A Zn-dependent protease from unclassified Spartobacteria presents a binder with a mixed surface. Leucines, a valine and aromatic rings lie along its helices, interspersed with acidic and basic side chains. A partner has to cover the greasy parts without stranding a charge or a polar group away from water.

The target sequence: MKFDGDINAPFSHLLRLAEDELLDTLTALPAEICETLRSVPVILEEFPSPEALDDGIADDQLGVFEGGTTADSGIPQPPRIVLWLGNLWDMCEADEAAYREEVRVTLLHEFGHFLGWDEADLFDRGLE

The starting design, a 64-residue minibinder: MPPPRLLDNAEERAEAEEILREARAAGLSRRETLQAAFEYIWRVQMAKSGERWRRRFREGRYAR

Predicted starting complex, target first:
Amino acid sequence: MKFDGDINAPFSHLLRLAEDELLDTLTALPAEICETLRSVPVILEEFPSPEALDDGIADDQLGVFEGGTTADSGIPQPPRIVLWLGNLWDMCEADEAAYREEVRVTLLHEFGHFLGWDEADLFDRGLE
Amino acid sequence: MPPPRLLDNAEERAEAEEILREARAAGLSRRETLQAAFEYIWRVQMAKSGERWRRRFREGRYAR
């Protein structure tokens, strides 16, 4: 498409690429894994909102998992995953293939948190 | 070149399905069953991604 290599690609383009990748990733997964991941809302935003920044999200953060068994209050929050597509695009330097791979990696990373793994788990298990 | 598709050969797909089947046959909980299969899937993805994902962990952009 006309935006490959364009650092200023519009968010609508980033969104379409991410949605295509989410579909490809979901269809590649075993049915039970796919069904479980579909049950977690995936929110696609360009950059962290002012509210997210106030809550401690870094301005260059790629994604987050919130809710479930990792809630820090006595009241569980519904699970959700947020991906920050502008940060992903910036990190990938307008390379569309790299961007799609990073969307997939970030999605799977946050799903790992949903399944109960912390950062150390995700790092260590990716090495083995 | 576009990145390799997740579970893009029959061996990878078969292994993920076998792990699910074996975990259920062993009586693991649903969570444990999903974790076992996901661990394989995650390793497959990380192997295809190489050094790029290690850099991202070192930069801390996921762990905020």

The binder lays its second helix across the target, with further contacts from its first helix and both terminal loops. Every structure and outcome here is computed, not measured. Each mutant is built on the current lead and compared with it, beginning with the starting design.

The first mutant combines Phe38Asp and Ser49Ala in the second helix. Phe38 nestles among the target's Leu108, Phe111, Gly112, Leu115 and Trp117, while Ser49 hydrogen-bonds to target Glu101. Relative to the current lead, the pair is predicted to disfavor complex formation. Asp38 retains only the target's Phe111 and Leu115, and Ala49 loses the hydrogen bond. A carboxylate in a hydrophobic patch is probably costly, though either change could contribute.

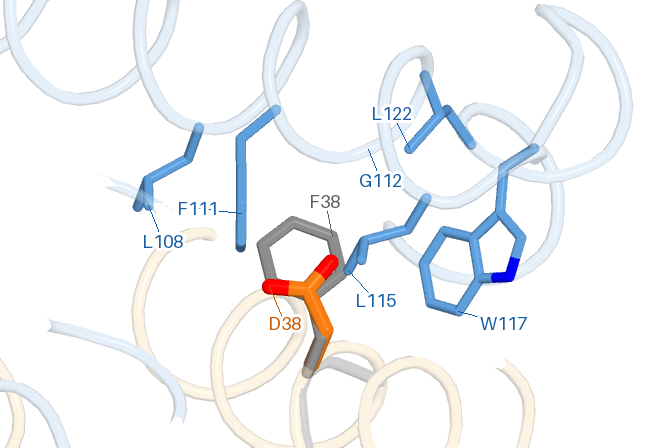
Phe38Asp near target Leu108, Phe111, Leu115 and Trp117, with the old side chain in gray, the new one in orange and target residues in blue. Each close-up shows one of several predicted models, with close polar atoms joined by dashes; the text counts only contacts that most of the models share.

Next door, Glu39Ala replaces a residue that leans on target Trp117, forms a salt bridge with Arg125 and sits near the like charge of Glu128. Introducing it leaves predicted affinity about the same, so the lead stays. Ala39 touches only target Trp117. Losing an attraction and a repulsion together may roughly cancel.

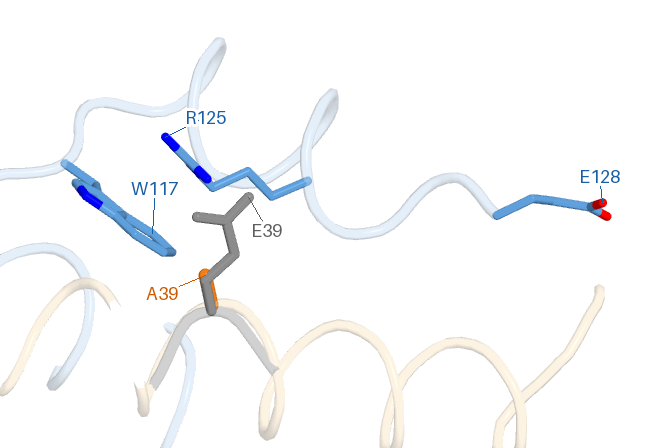
Glu39Ala beside target Trp117, Arg125 and Glu128.

Pro3Leu and Pro4Ser alter the N-terminal loop, where Pro3 rests against target Ala97 and Glu101, and the backbone of Pro4 hydrogen-bonds to target Arg104. This mutant is computed to be affinity-enhancing and becomes the current lead. Leu3 adds a backbone hydrogen bond to target Ala97 and contact with Ala98, while Ser4 bonds to target Glu101 and Arg104 through both backbone and side chain. Proline has no amide hydrogen to donate and restricts the chain, so the replacements together plausibly let the loop settle against the target helix.

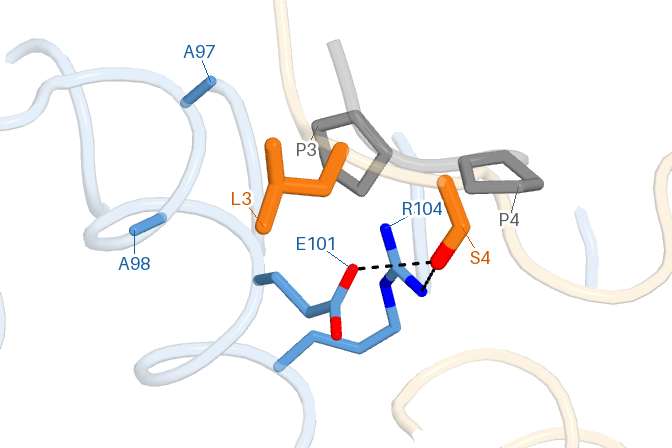
Pro3Leu and Pro4Ser with target Ala97, Ala98, Glu101 and Arg104.

Gln45Glu falls midway along the second helix, where the glutamine hydrogen-bonds to target Arg104 and lies against Val105 and Leu108. With this change present, the binder's grip is expected to hold steady, and the lead is unchanged. Glu45 keeps the packing and forms a salt bridge with target Arg104, but nearby target Glu101 may repel it enough to offset the gain.

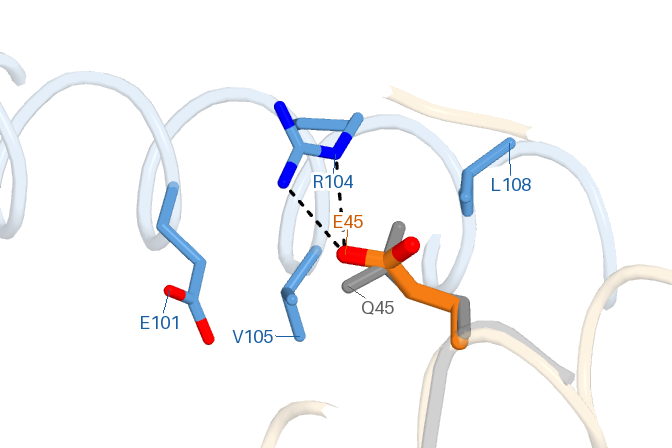
Gln45Glu among target Glu101, Arg104, Val105 and Leu108.

Arg31Met comes with Ala63Gly. Arg31, early in the second helix, hydrogen-bonds to the backbone of target Leu115, while Ala63 in the C-terminal loop only brushes residues such as target Gln61 and Glu119. Against the current lead, modelled complex formation seems unaffected, and neither change is kept. Met31 rests against target Leu115, perhaps trading a polar contact for a comparable nonpolar one, and Gly63 remains at the fringe.

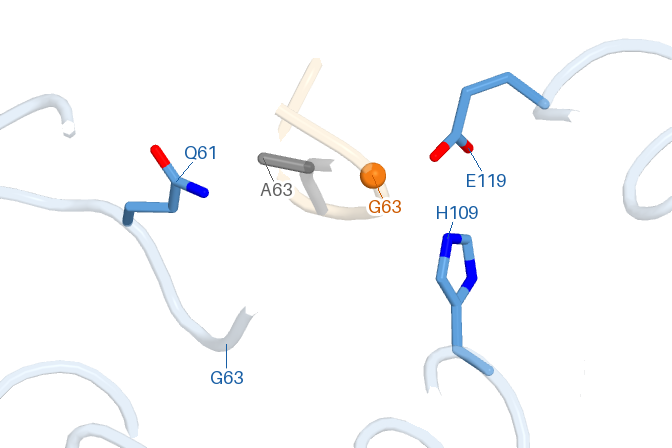
Ala63Gly near target Gln61, Gly63, His109 and Glu119.

Glu39Trp and Trp42Thr lie a helical turn apart. Glu39 meets target Trp117 and Arg125, while Trp42 fits among the target's Leu108, His109, Leu122 and Arg125 and hydrogen-bonds to the Leu122 backbone. Introducing both lowers predicted affinity. Trp39 lies against target Trp117 and Arg125, but Thr42 makes no lasting contact. A new ring at 39 apparently cannot make up for the space emptied at 42, although the two effects are not separated.

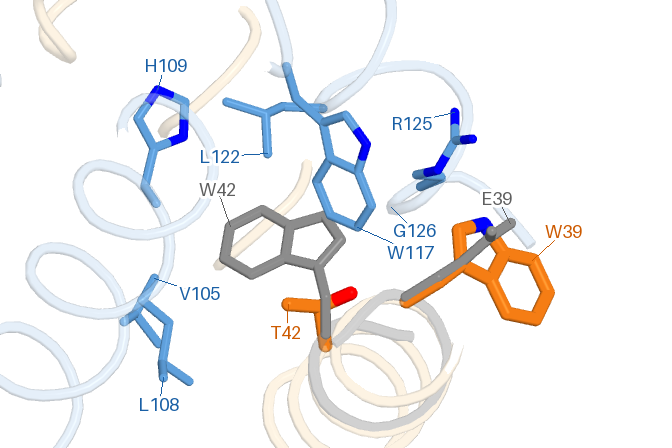
Trp42Thr and Glu39Trp with target Leu108, His109, Trp117, Leu122 and Arg125.

Phe38Lys and Glu39Asp revisit the ring in the target's Leu108 to Trp117 patch and the acid paired with target Arg125. Relative to the current lead, they are predicted to disfavor complex formation strongly. The binder can no longer be placed reliably, so its new contacts are unknown. As with Asp38, a charge in place of the buried ring is a likely culprit, though the shorter acid at 39 may add to the loss.

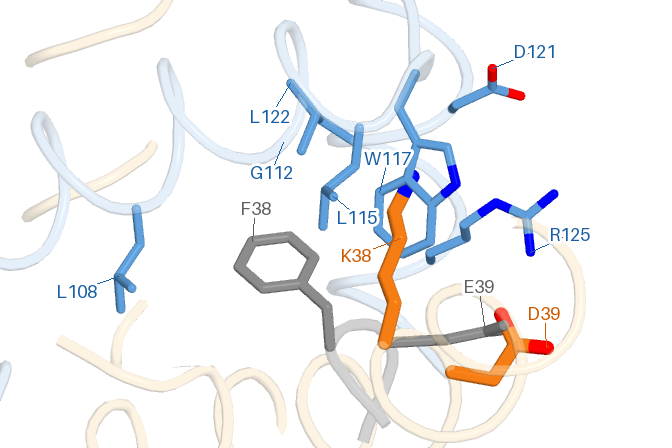
Phe38Lys and Glu39Asp, overlaid on the earlier design's pose, near target Leu108, Leu115, Trp117 and Arg125.

Pro2Tyr is paired with Leu20Lys. Pro2 in the N-terminal loop touches target Arg100, and Leu20 in the first helix sits against target Pro30. Introducing them sharply decreases computed affinity. Tyr2 finds no stable partner, Lys20 merely grazes target Pro30 and Glu32, and the binder's Leu3 and Ser4 lose hydrogen bonds to target Ala97 and Glu101. Both the lost hydrophobic contact and the unsettled loop could be responsible.

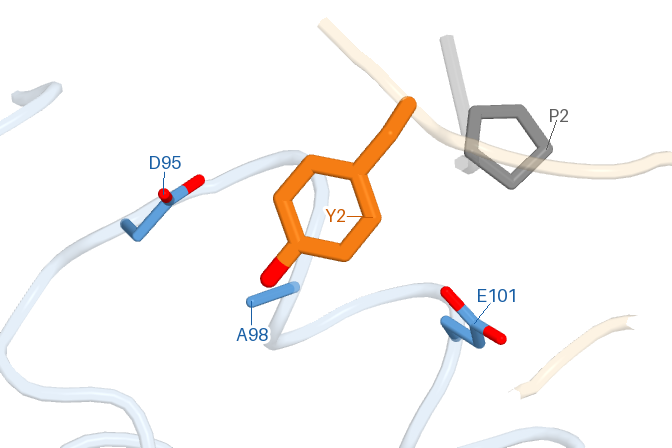
Pro2Tyr, with the old binder overlaid on the new pose, near target Asp95, Ala98 and Glu101.

Met46Phe and Arg52Tyr sit in the second helix, where Met46 contacts target Val105 and Gly126, and Arg52 forms a salt bridge with target Glu102. The prediction marks this mutant as affinity-lowering. Phe46 meets target Gly126 and Leu127 but leaves Val105, and Tyr52 scarcely reaches Glu102. The rigid ring may fit less well than flexible methionine, or the missing charge pair may matter more.

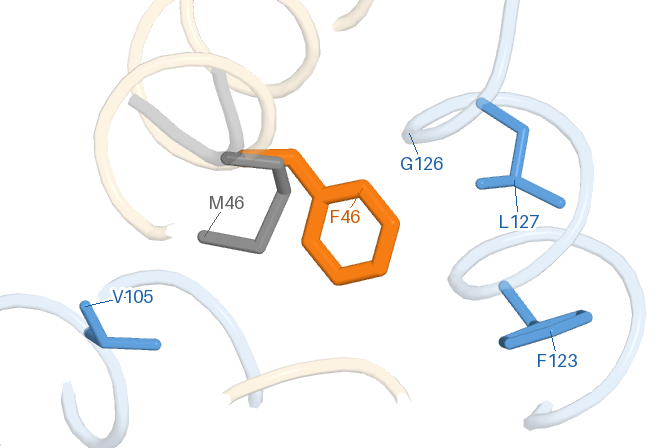
Met46Phe beside target Val105, Phe123, Gly126 and Leu127.

Ala63Gly now appears alone, removing a methyl group from a residue that only skims target Gln61, Glu110, Glu119 and their neighbors. With it present, the binder's hold is expected to stay about the same, and the lead keeps alanine. Gly63 gains a backbone hydrogen bond to target Glu110, a benefit that the extra flexibility of glycine may offset.

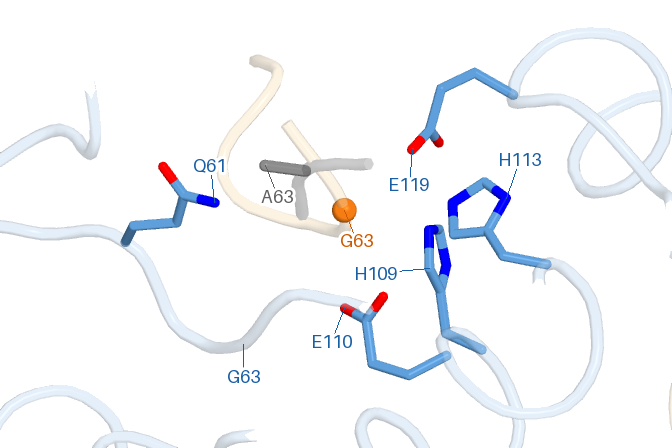
Ala63Gly with target Gln61, His109, Glu110, His113 and Glu119.

Ser49Lys and Arg61Lys follow. Ser49 hydrogen-bonds to target Glu101. Arg61, in the C-terminal loop, lies against target Asp60 and Leu62, hydrogen-bonds to both backbones and pairs with the Asp60 charge. Compared with the current lead, the two changes disfavor modelled complex formation. Lys49 gains salt bridges to target Glu101 and Glu102, but Lys61 keeps only the bridge to Asp60. Lysine lacks the broad, flat guanidinium group of arginine, and the network lost at 61 may outweigh the gains at 49.

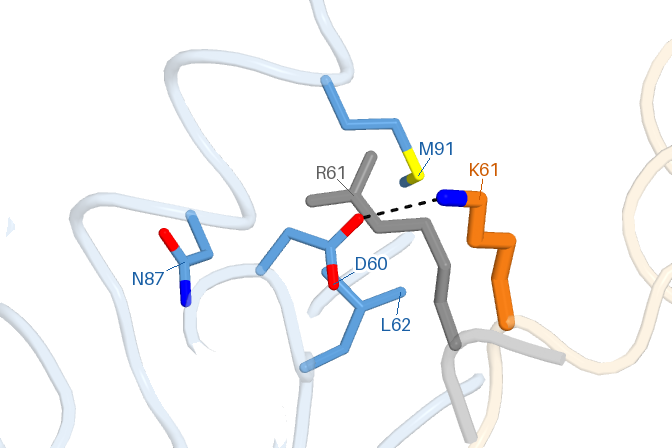
Arg61Lys near target Asp60, Leu62, Asn87 and Met91.

Arg5Lys makes the same swap in the N-terminal loop, where Arg5 forms a salt bridge with target Asp24. Introducing it leaves predicted affinity essentially unchanged, and it is not adopted. Lys5 loses the bridge and only brushes target Arg104. That charge pair is probably exposed to water and worth little.

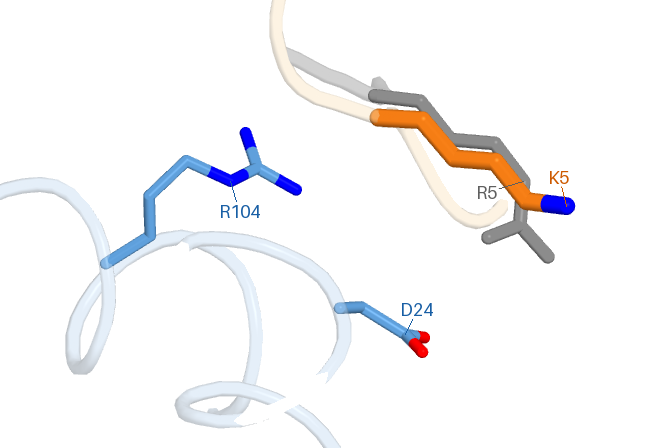
Arg5Lys with target Asp24 and Arg104.

Pro2Ile replaces the loop proline that touches target Arg100. This mutant is computed to be affinity-preserving, so the lead stands. Ile2 hardly reaches target Ala97, and the binder's Leu3 and Ser4 give up backbone hydrogen bonds, but its Met1 picks up target Asp95, Ala97 and Ala98. The loop seems to have more than one comparable way to lie.

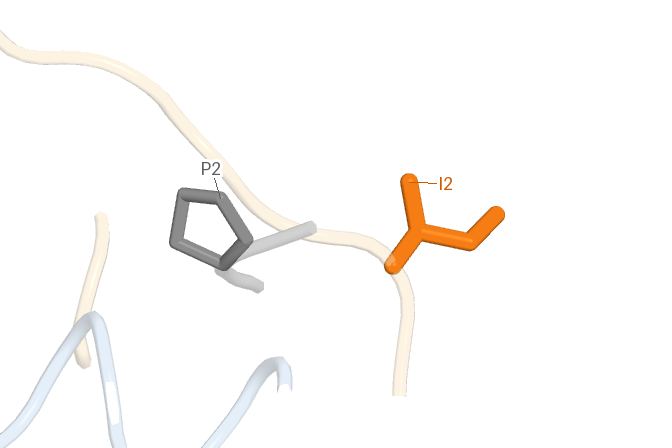
Pro2Ile, with the old binder overlaid on the new pose and no target residue close enough to draw.

Arg30Lys sits near the start of the second helix, where the arginine forms a salt bridge with target Glu32 and a hydrogen bond with Thr36. With lysine there, the predicted grip holds, and the lead is unchanged. Lys30 has only glancing contact with either partner. The binder's Arg24 also pairs with target Glu32, which may soften the loss.

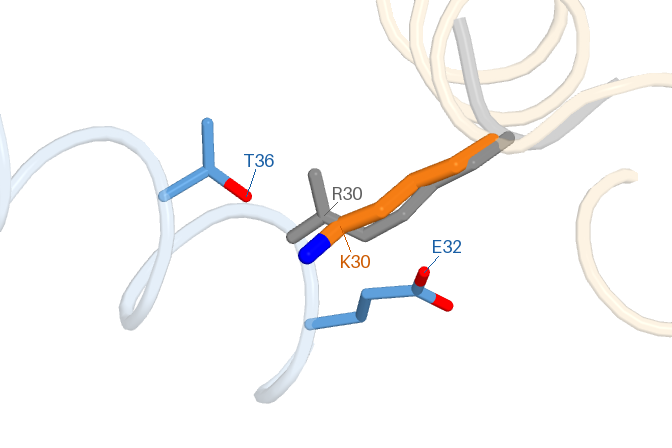
Arg30Lys beside target Glu32 and Thr36.

Phe57Asp, at the far end of that helix, replaces a ring lying against target His109, Leu122 and Phe123. Relative to the current lead, computed complex formation seems unaffected, and the change is not kept. Asp57 loses that packing and sits near the like charge of target Glu119, while the binder's Gln35 gains contact with target Trp117. These contacts do not explain the tolerance.

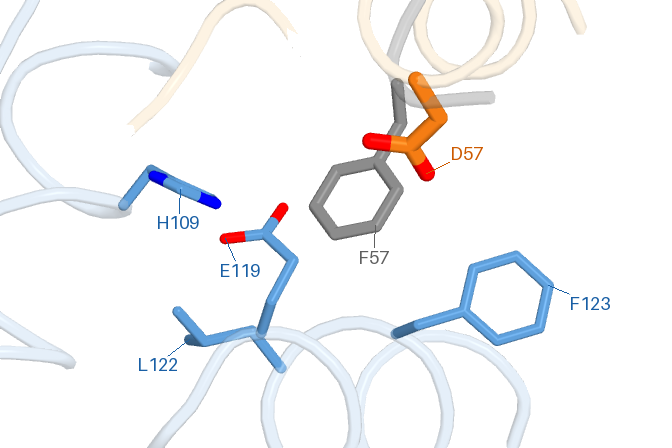
Phe57Asp near target His109, Glu119, Leu122 and Phe123.

Trp53Tyr lies one turn back, where the tryptophan rests on target Val105 and Phe123. Introducing it increases predicted affinity, and this mutant becomes the current lead. Tyr53 keeps target Val105 and both touches and hydrogen-bonds to target His109. Elsewhere, the binder's Arg54 takes up target Phe123 and its Gln45 bonds to Glu101, while some N-terminal contacts slip. The smaller ring with its hydroxyl probably suits a spot that is partly greasy and partly polar.

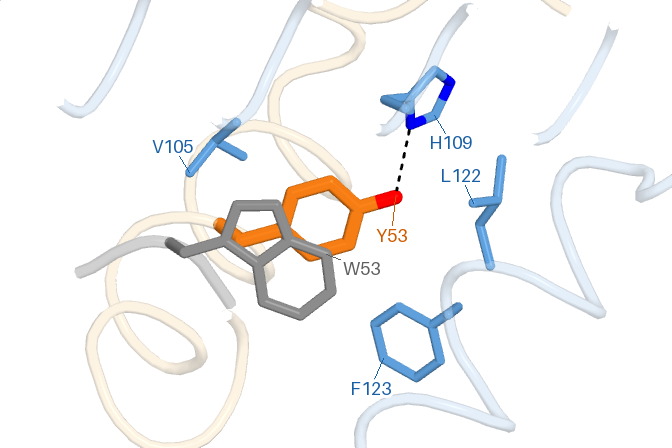
Trp53Tyr among target Val105, His109, Leu122 and Phe123.

Trp42Phe is combined with Ala63Gly. Trp42 now contacts target Leu108, His109, Trp117, Leu122 and Arg125, with its hydrogen bond to the Leu122 backbone, while Ala63 remains marginal. With both changes present, the binder's hold is expected to loosen, so the lead stays. Phe42 keeps target Leu108, Leu122 and Arg125 but loses the rest, including the hydrogen bond, and Gly63 just grazes target Gln61. Since Ala63Gly alone is neutral in the previous lead, losing the indole is the likelier cause.

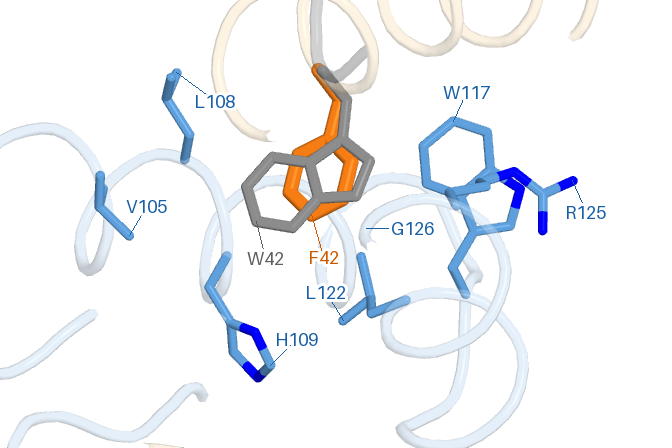
Trp42Phe with target Leu108, His109, Trp117, Leu122 and Arg125.

The best design overall carries Pro3Leu, Pro4Ser and Trp53Tyr. It is predicted to bind far better than the starting design, and its interface is modelled with confidence.

Its sequence: MPLSRLLDNAEERAEAEEILREARAAGLSRRETLQAAFEYIWRVQMAKSGERYRRRFREGRYAR

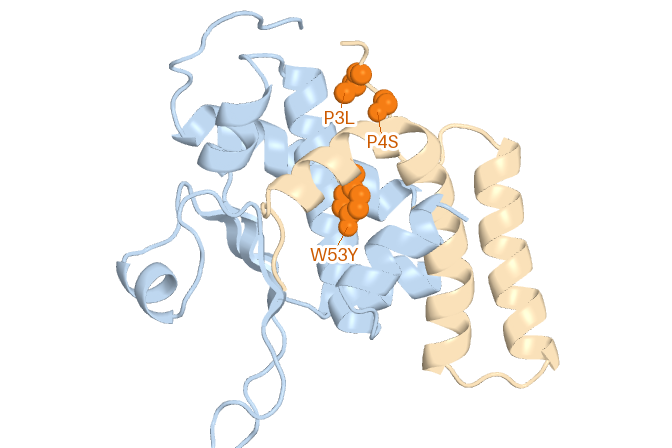
The whole final complex, with the target in pale blue, the binder in pale orange and the side chains of Leu3, Ser4 and Tyr53 as orange spheres.

For this target, the predictions favor a helix with well-matched aromatic side chains: phenylalanine at binder position 38 for the hydrophobic patch around target Leu115, tryptophan at 42 to fill the neighboring space and bond to the backbone of target Leu122, and tyrosine at 53 to reach target His109. They also favor leucine and serine over prolines at 3 and 4, giving a loop that can hydrogen-bond along the target helix bearing Arg104. Leucine at 20, methionine at 46 and arginines at 52 and 61 look worth keeping, though that evidence, like the evidence at 38 and 42, comes from paired changes.

Binder positions 5, 30, 31, 45, 57 and 63 tolerate the replacements tried, as 2 tolerates isoleucine and 39 alanine, and gaining or losing a single salt bridge often makes little predicted difference. What the predictions suggest avoiding is a charge at 38 or 20, a smaller side chain at 42, and trading the network of contacts at 61 for a lone charge pair.